Researcher: The target is the HTH asnC-type domain-containing protein from Flavobacteriales.
Target sequence: MDALDKKILEMLHVNARESFATIGKEIGLSAPAIGKRVRQMEEEGIIEGYALKVNHEKLGIETKAYITLVMHQGPRGTSNAQKQIQAMEEVQSCDRVTGDDCLCVLGYFRNNKHLISFLEKISEYGASKTSIILEV
Starting minibinder, the first incumbent: GPDALERLFARLRAQLRRILRDLAAAFRAAAKKSKGGKLRTRELYFYLQDKDGRPLMSEGPPFPFSSDDDDDDDDVEDAVERILRPMEAALRRQ

Predicted starting complex, target first:
């Protein structure tokens, strides 16, 4: 992992679809040389993969929320509830956090009515605190 | 500029008003479906972040739920201003 590899990673972090030719012009290497370095970083596991940033509003998601759920059922019940909640369509992540029997859920919802329906579904597991995300 | 800030505050005010009215309606509908018992109070907060996802503040009172208060429009407007005031202060400091 040398200084040129770090520059390549920086440019791919900005635009993962940037051409190797353009990267090469910036750092002084040929496109095949960039491609070899990128493949090697992928093979070594330095680049673990690629992912999309998605504008969820354009997919019909109007409401995003963090939900903290304080469980009533102890650690074994909490692990079972975590698996069940993680499987729900609305749930982007469901993490068990420090402190007794708390789950931290990130959810994406069509609208506020959908959020309330979701809160009703999970209310059997415990009490919730919901933070609706506002973007500026 | 100052005009851009005021447009932002107007947008946030309208957004908060819509959210609180939607949620009040949803909670009232859910309460009618309940077995005659009261729904549990849900704590509802607002999490303000920039377009990059960085948190600016996490604030707001619990969502008010009262089946007895028919002055709901005044309660919504009071809640909107209570939630928005610290957000406006934080945004003006930037």
């Amino acid at each position: 992992m040398d200084a040129l590899d770090k520059k390549i990673l920086e440019m791919l972090h900005v635009n993962a679809r940037e051409s190797f030719a353009t990267i090469g012009k910036e750092i002084g290497l040929s496109a095949p040389a960039i491609g070899k370095r990128v493949r090697q970083m992928e093979e070594e596991g330095i680049i673990e993969g690629y992912a999309l940033k998605v504008n969820h509003e354009k997919l019909g998601i109007e409401t995003k929320a963090y939900i903290t759920l304080v469980m009533h059922q102890g650690p074994r019940g909490t692990s079972n509830a975590q698996k069940q909640i993680q499987a729900m369509e609305e749930v982007q992540s469901c993490d068990r956090v420090t402190g007794d029997d708390c789950l931290c859920v990130l959810g994406y919802f069509r609208n506020n009515k959908h959020l309330i329906s979701f809160l009703e579904k999970i209310s059997e597991y415990g009490a919730s605190k919901t933070s609706i995300i506002l973007e500026v | 500029g100052p005009d851009a800030l005021e447009r932002l505050f107007a947008r946030l005010r309208a957004q908060l008003r819509r959210i609180l009215r939607d949620l009040a309606a949803a909670f009232r509908a859910a309460a009618k479906k309940s077995k005659g018992g009261k729904l549990r109070t849900r704590e509802l907060y607002f999490y303000l972040q920039d377009k990059d996802g960085r948190p600016l503040m996490s604030e707001g009172p619990p969502f008010p739920f009262s089946s007895d208060d028919d002055d709901d429009d005044d309660d919504v407007e009071d809640a909107v201003e209570r939630i928005l005031r610290p957000m406006e202060a934080a945004l003006r400091r930037q």
Every structure and every binding outcome we discuss is a computer prediction, not a measurement. The first variant is L16Y + F27Y + S58D. In the incumbent, L16 on helix 1 only grazes the target's L134, F27 further along that helix rests on the target's I116, and S58 sits in a loop without steady contact. Does the set help or harm binding?

Modeller: It harms it, by a wide margin in the prediction. The modelled complex has no trustworthy pose, so no new contacts can be read. One possible reason is tyrosine's extra bulk at 16, but the three mutations aren't separated. The incumbent stays.

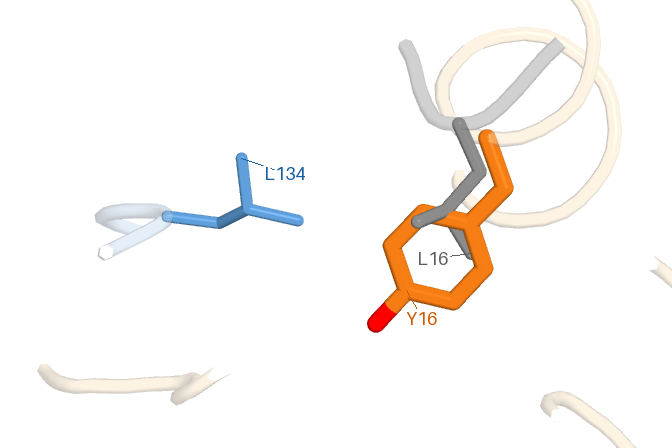
L16Y near the target's L134, with the old side chain gray, the new one orange and the target's residues blue. Here and below, any dashes link polar atoms that lie close in one sampled model; some don't hold up in repeat predictions, and the text doesn't count them.

Researcher: Next is L12I + Y47H + Q49L. L12, on helix 1, touches the target's V136. Y47 and Q49 are on strand 1, whose backbone pairs with the target's strand. Y47's side chain lies on the target's Y66 and I133; Q49's lies on I133 and hydrogen-bonds to E135. Should this go into the affinity-maturation round?

Modeller: No; it is predicted to weaken binding. I12 keeps V136, but H47 swaps Y66 and I133 for a hydrogen bond to the target's S131, and L49 loses E135. Each strand position also gives up a backbone hydrogen bond. Leucine can't replace glutamine's polar contact, which may be part of the cost. The incumbent stays.

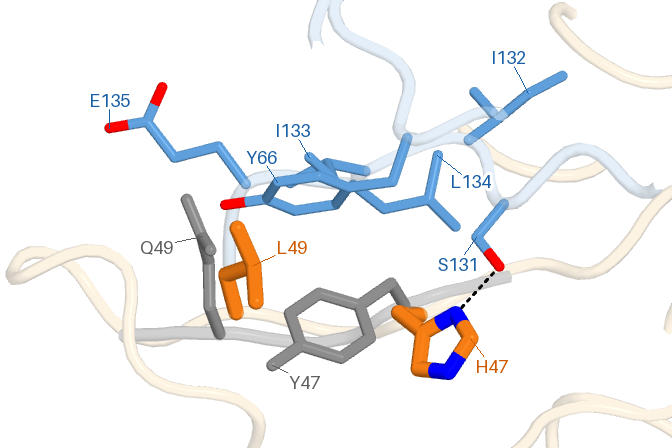
Q49L and Y47H beside the target's Y66, S131, I132, I133, L134 and E135.

Researcher: L8M + R42K + Y45E, then. L8, early in helix 1, covers the target's V136. R42, at the start of strand 1, has no steady contact. Y45, mid-strand, lies over the target's K129 and S131, with backbone hydrogen bonds to T130 and I132. What's your verdict?

Modeller: Unfavourable; predicted binding goes down. M8 loses V136, and K42 still touches nothing steadily. E45 stays on K129 but loses S131 and the backbone bond to I132. Glutamate's charge suits a lysine, yet that apparently doesn't offset the losses. None of the three is carried forward.

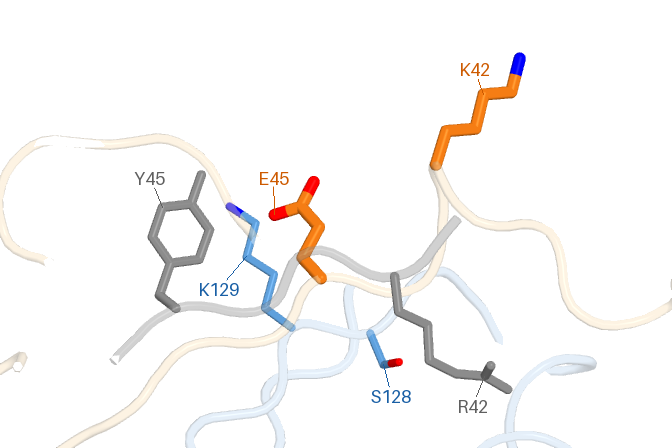
Y45E and R42K near the target's S128 and K129, with the old binder laid onto the new pose.

Researcher: Now E43Q + F46W + L91F. On strand 1, E43 lies along the target's K129 and pairs through its backbone with T130, while F46 covers the target's I132 and L134. L91, on helix 2, touches V136. Does this favour or disfavour binding?

Modeller: The model says it disfavours binding. Q43 only skims T130, W46 keeps L134 but not I132, and F91 loses V136. Losing glutamate's charge beside a lysine is one plausible cost, though the mutations can't be told apart. The incumbent stands.

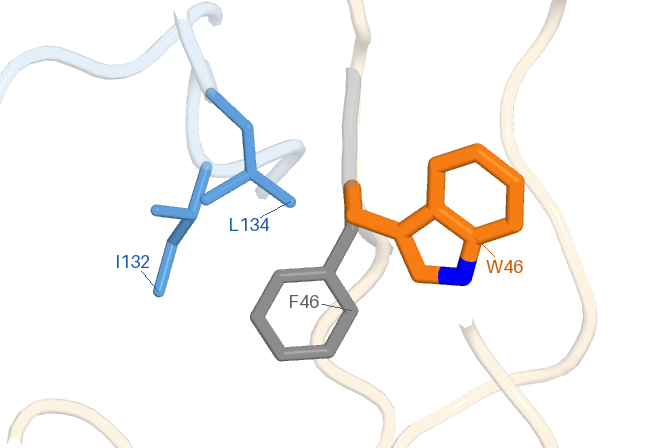
F46W beside the target's I132 and L134.

Researcher: Consider Q15N + L48E. Q15, on helix 1, touches the target's L134; L48, on strand 1, covers both L134 and V136. Would the result be a stronger or weaker binder?

Modeller: Much weaker, as predicted. The model can't place the complex reliably, so the new contacts are unknown. Putting a charge where leucine met two greasy target residues is the likeliest problem, although Q15N came along too. Neither is kept.

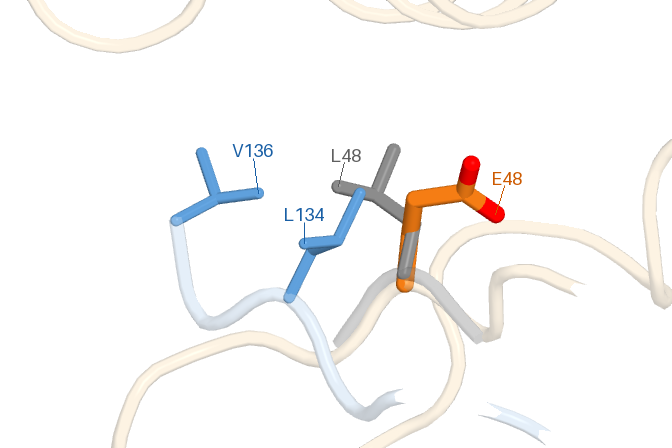
L48E beside the target's L134 and V136.

Researcher: A26N + F46K + L48I touches the same strand. A26, on helix 1, rests on the target's I116; F46 covers I132 and L134; L48 covers L134 and V136. Helpful or harmful?

Modeller: Harmful, and heavily so in the prediction. Again there is no dependable pose to read. Polar asparagine and charged lysine both replace greasy side chains facing greasy target residues, a probable reason that can't be pinned on either one. The incumbent remains.

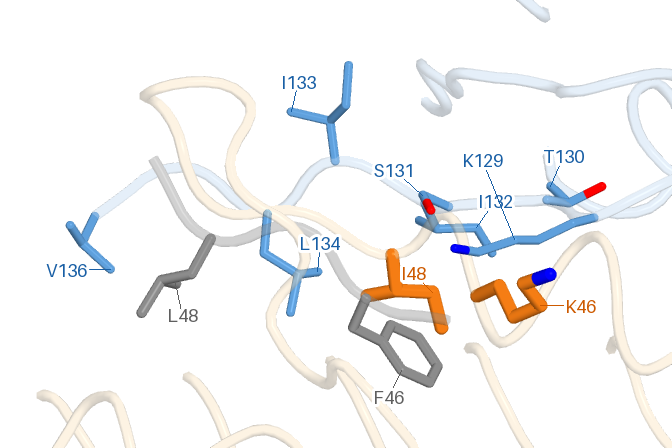
L48I and F46K near the target's K129 to L134 and V136, with the variant laid onto the earlier design's pose.

Researcher: Next, Q15Y + L16V, neighbours on helix 1. Q15 touches the target's L134, and L16 barely reaches it. Is this one for the affinity-maturation round?

Modeller: Optional; predicted binding is about the same. Y15 keeps L134 and adds the target's I132 and a hydrogen bond to N112. V16 has no steady contact, and the binder's Y47 loses the target's Y66. Gains and losses may simply cancel. The incumbent is unchanged.

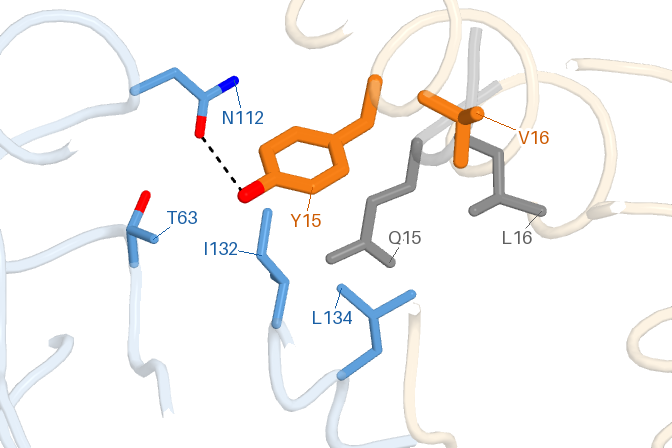
Q15Y and L16V near the target's T63, N112, I132 and L134.

Researcher: What verdict for L12F + F27H + R42I? On helix 1, L12 touches the target's V136 and F27 its I116. R42, on strand 1, touches nothing steadily.

Modeller: Neutral; predicted binding is flat. F12 shifts to the target's L134 and E135, H27 loses I116, and I42 gains L119. A greasy side chain at 42 finds a greasy partner, which may balance the loss at 27. Nothing is carried forward.

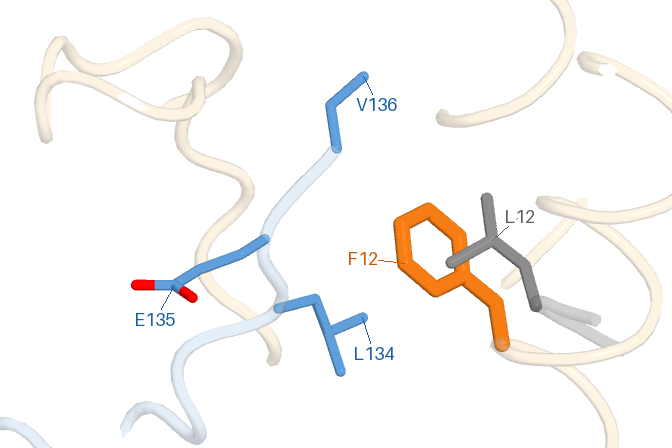
L12F near the target's L134, E135 and V136.

Researcher: Y47M + Q49E + S66P returns to strand 1. Y47 lies on the target's Y66 and I133; Q49 lies on I133 and hydrogen-bonds to E135; both also pair through their backbones. S66, in a loop, has no steady contact. Does this favour binding?

Modeller: It does, in the prediction. M47 gives up Y66, keeps I133 and adds S131. E49 forms a salt bridge with the target's K64, and the backbone bonds of both survive. P66 still touches nothing. The new charge pair is a reasonable explanation, but not an isolated one. All three mutations carry forward in the new incumbent.

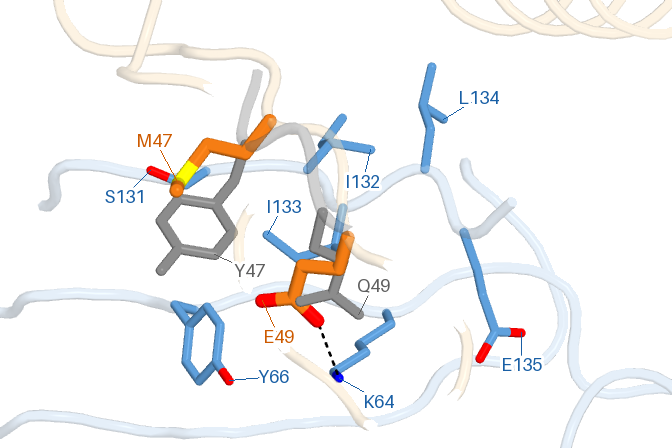
Q49E and Y47M near the target's K64, Y66, S131, I132, I133, L134 and E135.

Researcher: On that incumbent, L16Q + R18Q + Y45F. On helix 1, L16 now rests on the target's L134 and R18 has a salt bridge to the target's E62. Y45 lies over the target's K129 and S131. Stronger or weaker?

Modeller: Far weaker, by prediction. Q18 loses the salt bridge, while Q16 and F45 keep their predecessors' contacts. Polar glutamine may suit L134 poorly, but the contacts don't account for so large a drop. The incumbent stays.

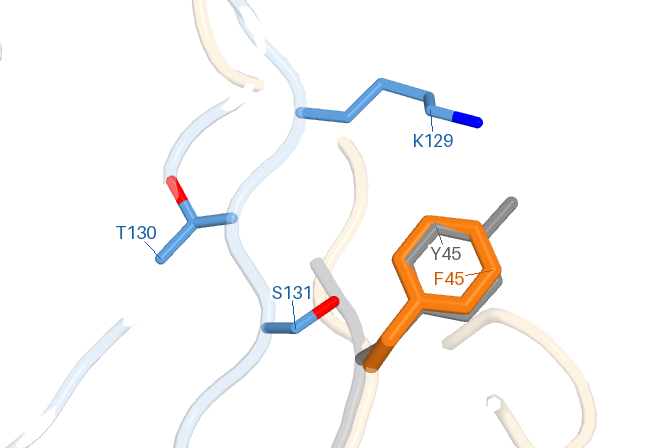
Y45F beside the target's K129, T130 and S131.

Researcher: Then E6Q + D22E + Y45A. E6, on helix 1, has no steady contact. D22, on the same helix, hydrogen-bonds to the target's N112. Y45 still lies over the target's K129 and S131. Help or harm?

Modeller: Help, according to the prediction. E22 keeps the N112 hydrogen bond, and Q6 remains out of contact. A45 drops K129 but keeps S131 and its backbone pairing. The binder's P62 now meets K129, F65 meets T130 and F46 regains L134. Alanine's small size may make room for these neighbours, though the mutations came together. All three join the incumbent, even though R18's salt bridge is lost.

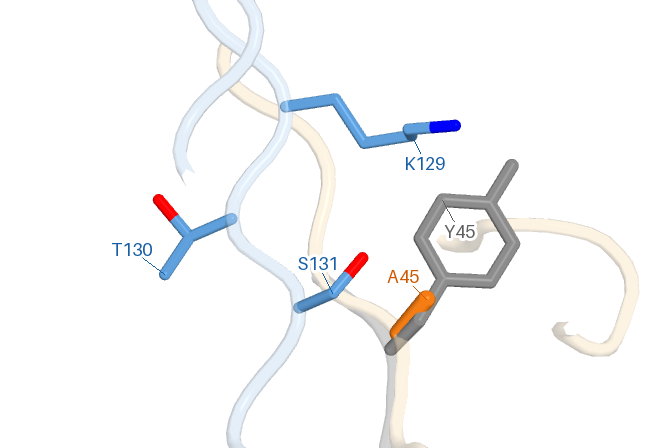
Y45A beside the target's K129, T130 and S131.

Researcher: Should A29E + S34K enter the affinity-maturation round? A29, towards the end of helix 1, and S34, in the loop after it, both lack steady target contact.

Modeller: Optional; binding is predicted to be unaffected. E29 forms a salt bridge with the target's K113, and K34 lies against its E120. The charges match, but such pairs must shed water to form, which may blunt the gain. The incumbent stays.

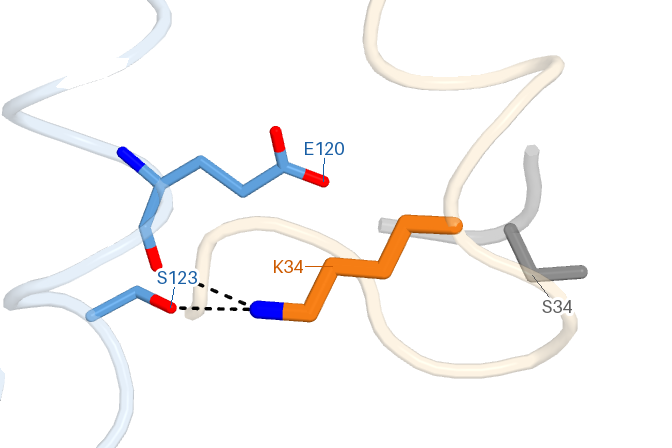
S34K near the target's E120 and S123.

Researcher: S34K again, this time as F27Y + S34K. In this incumbent, neither F27 on helix 1 nor S34 in the loop has steady contact. Your verdict?

Modeller: Neutral; the predicted binding hardly moves. Y27 just brushes the target's I116, and K34 makes a salt bridge to E120. R42 also reaches E120 and L119, while A45 loses S131. As before, an added charge pair at the edge seems to buy little. Neither mutation is kept.

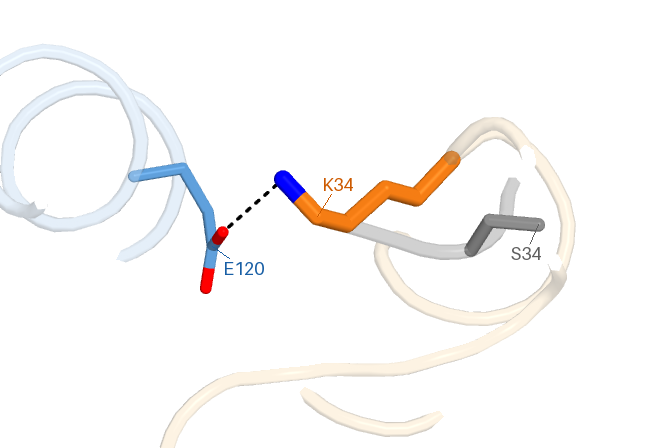
S34K beside the target's E120, with the old binder laid onto the new pose.

Researcher: I19M + L23H + L48E next. On helix 1, I19 grazes the target's N112, I132 and L134, and L23 rests on N112 and I116. L48, on strand 1, covers L134. Favourable to binding or not?

Modeller: Strongly unfavourable in the prediction, with no reliable pose. As in the earlier variant with L48E, a charge replaces leucine against a greasy residue, a likely reason but not an isolated one. The incumbent stays.

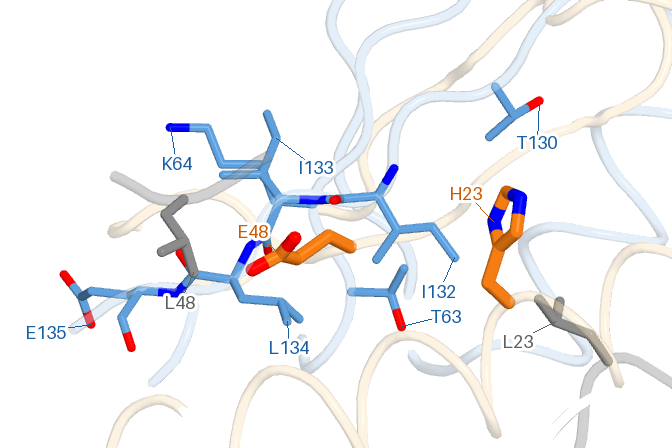
L23H and L48E near the target's T63, K64, T130 and I132 to E135, with the variant laid onto the earlier design's pose.

Researcher: If L56K + L91I were made, would the binder be stronger or weaker? L56, in a loop, and L91, on helix 2, both lightly touch the target's V136.

Modeller: Weaker, the model suggests. Both lose V136, and E49's backbone loses its bonds to the target's L134 and V136. Q15 gains E135, without making up the difference. A charged lysine is a poor match for valine, which may contribute. The incumbent is retained.

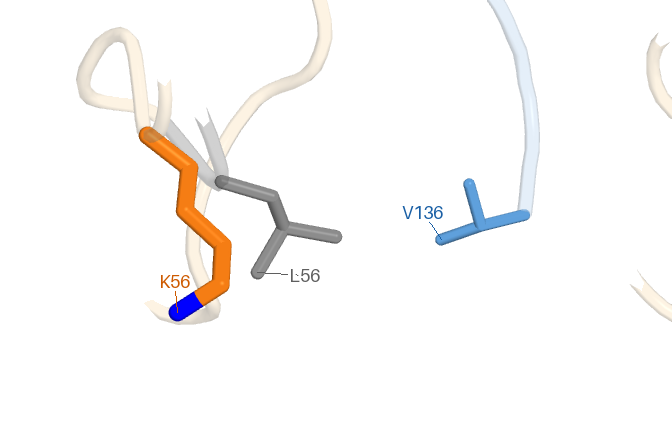
L56K beside the target's V136.

Researcher: L8Y + R42S + L56V: L8, on helix 1, covers the target's V136, which loop residue L56 merely grazes. R42, on strand 1, skims the target's S128. Helps or harms?

Modeller: Harms, as modelled. Y8 keeps V136 and S42 hydrogen-bonds to S128, but V56 loses its touch. Elsewhere, E49's salt bridge to the target's K64 disappears, as do L44's contact with I132 and A45's with S131. Losing that charge pair may matter, though which mutation causes it is unclear. All three are dropped.

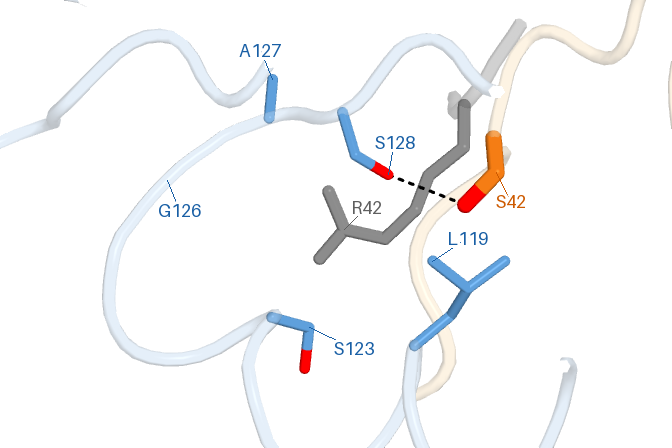
R42S near the target's L119, S123, G126, A127 and S128.

Researcher: Is E22Q + L39N + E43S worth taking into the affinity-maturation round? E22, on helix 1, hydrogen-bonds to the target's N112. L39, in the loop before strand 1, covers L119 and E120. E43, on the strand, lies on K129 and pairs through its backbone with S128 and T130.

Modeller: It's optional, with predicted binding about level. Q22 keeps N112, N39 loses its contacts, and S43 keeps only the backbone pairing. The binder's E59 moves onto K129, so one acid may stand in for another. The incumbent doesn't change.

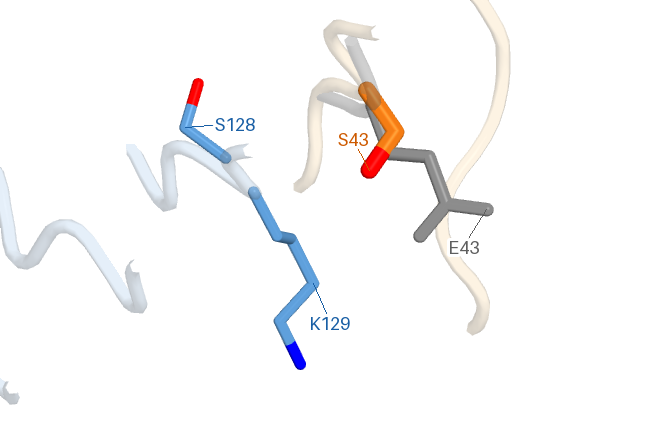
E43S beside the target's S128 and K129.

Researcher: What verdict for R42L + G60P? R42, on strand 1, skims the target's S128; G60, in a loop, has no steady contact.

Modeller: Favourable; predicted binding goes up. L42 settles on the target's I116 and L119, while P60 still makes no steady contact. The binder's F65 lets go of I116, L119 and T130. Leucine's greasy match to I116 and L119 is the probable reason, with G60P's share unknown. Both mutations carry forward.

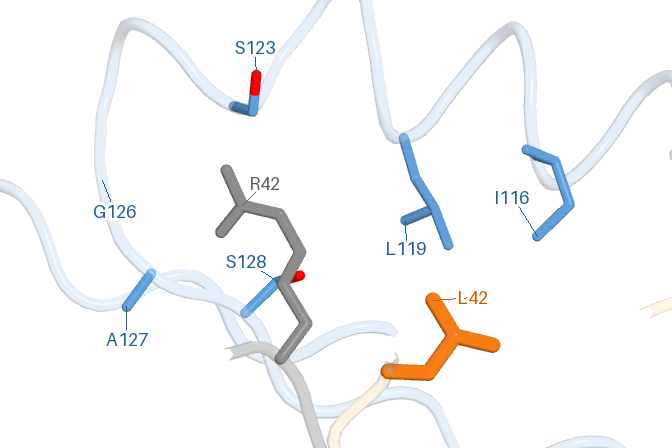
R42L near the target's I116, L119, S123, G126, A127 and S128.

Researcher: On this incumbent, L16K + L39N + L48F. L16, on helix 1, and L48, on strand 1, both rest on the target's L134. L39, in the loop, covers L119, E120 and S123. Does it favour binding?

Modeller: No, it strongly disfavours it in the prediction. K16 still touches L134, F48 adds V136, and N39 loses all its contacts. L42 also loses L119, and helix 2's M87 loses L134. A charge at 16 against leucine is a plausible cause, but the set doesn't isolate it. The incumbent stands.

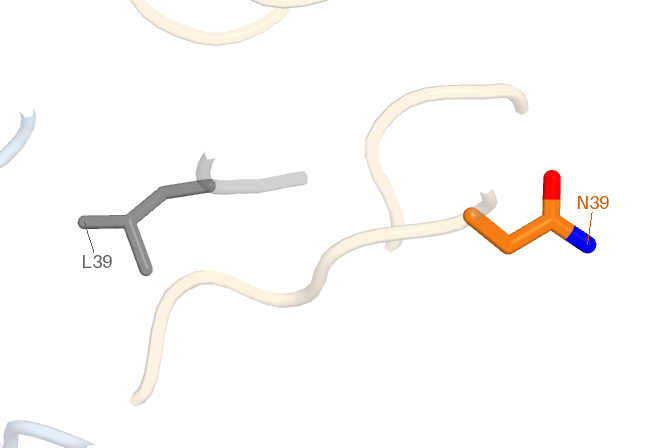
L39N with the old binder laid onto the new pose, where no target residue is close enough to be drawn.

Researcher: So which design is best overall?

Modeller: The incumbent from R42L + G60P, which also carries Y47M + Q49E + S66P and E6Q + D22E + Y45A. It is predicted to bind far better than the start.
Final design: GPDALQRLFARLRAQLRRILRELAAAFRAAAKKSKGGKLRTLELAFMLEDKDGRPLMSEPPPFPFPSDDDDDDDDVEDAVERILRPMEAALRRQ

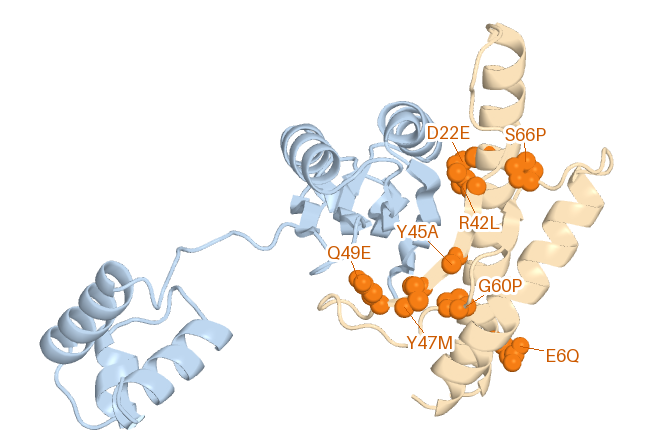
The whole final complex, with the target pale blue, the binder pale orange and the side chains that differ from the start shown as orange spheres.

Researcher: What does this target want from a binder?

Modeller: The predictions favour a strand running along the target's own, with backbone hydrogen bonds to T130, I132, L134 and V136. Around it, they favour greasy side chains: 8, 12 and 16 on helix 1 against the target's L134 and V136, 23, 26 and 27 against I116, and 46 and 48 on the strand against I132 and L134.

At 42, leucine looks best: isoleucine came in a neutral set, lysine and serine in losing ones. At 45, small alanine came with a gain, while glutamate and phenylalanine came with losses. Glutamate at 49 suits K64. At 22, aspartate, glutamate and glutamine all keep the hydrogen bond to N112.

Researcher: And what should be avoided?

Modeller: Above all, charge at 48: both sets with L48E fall far behind. Isoleucine and phenylalanine there also came in badly losing sets, so leucine is the safer choice. At 16, tyrosine, glutamine and lysine all came with large losses, whereas valine was neutral in company. Extra charges at 29 and 34 are tolerated but bring no clear gain. Position 39 is unsettled, since asparagine appears in one neutral set and one very poor one. Most mutations were tried in groups, so these are leanings, not proofs.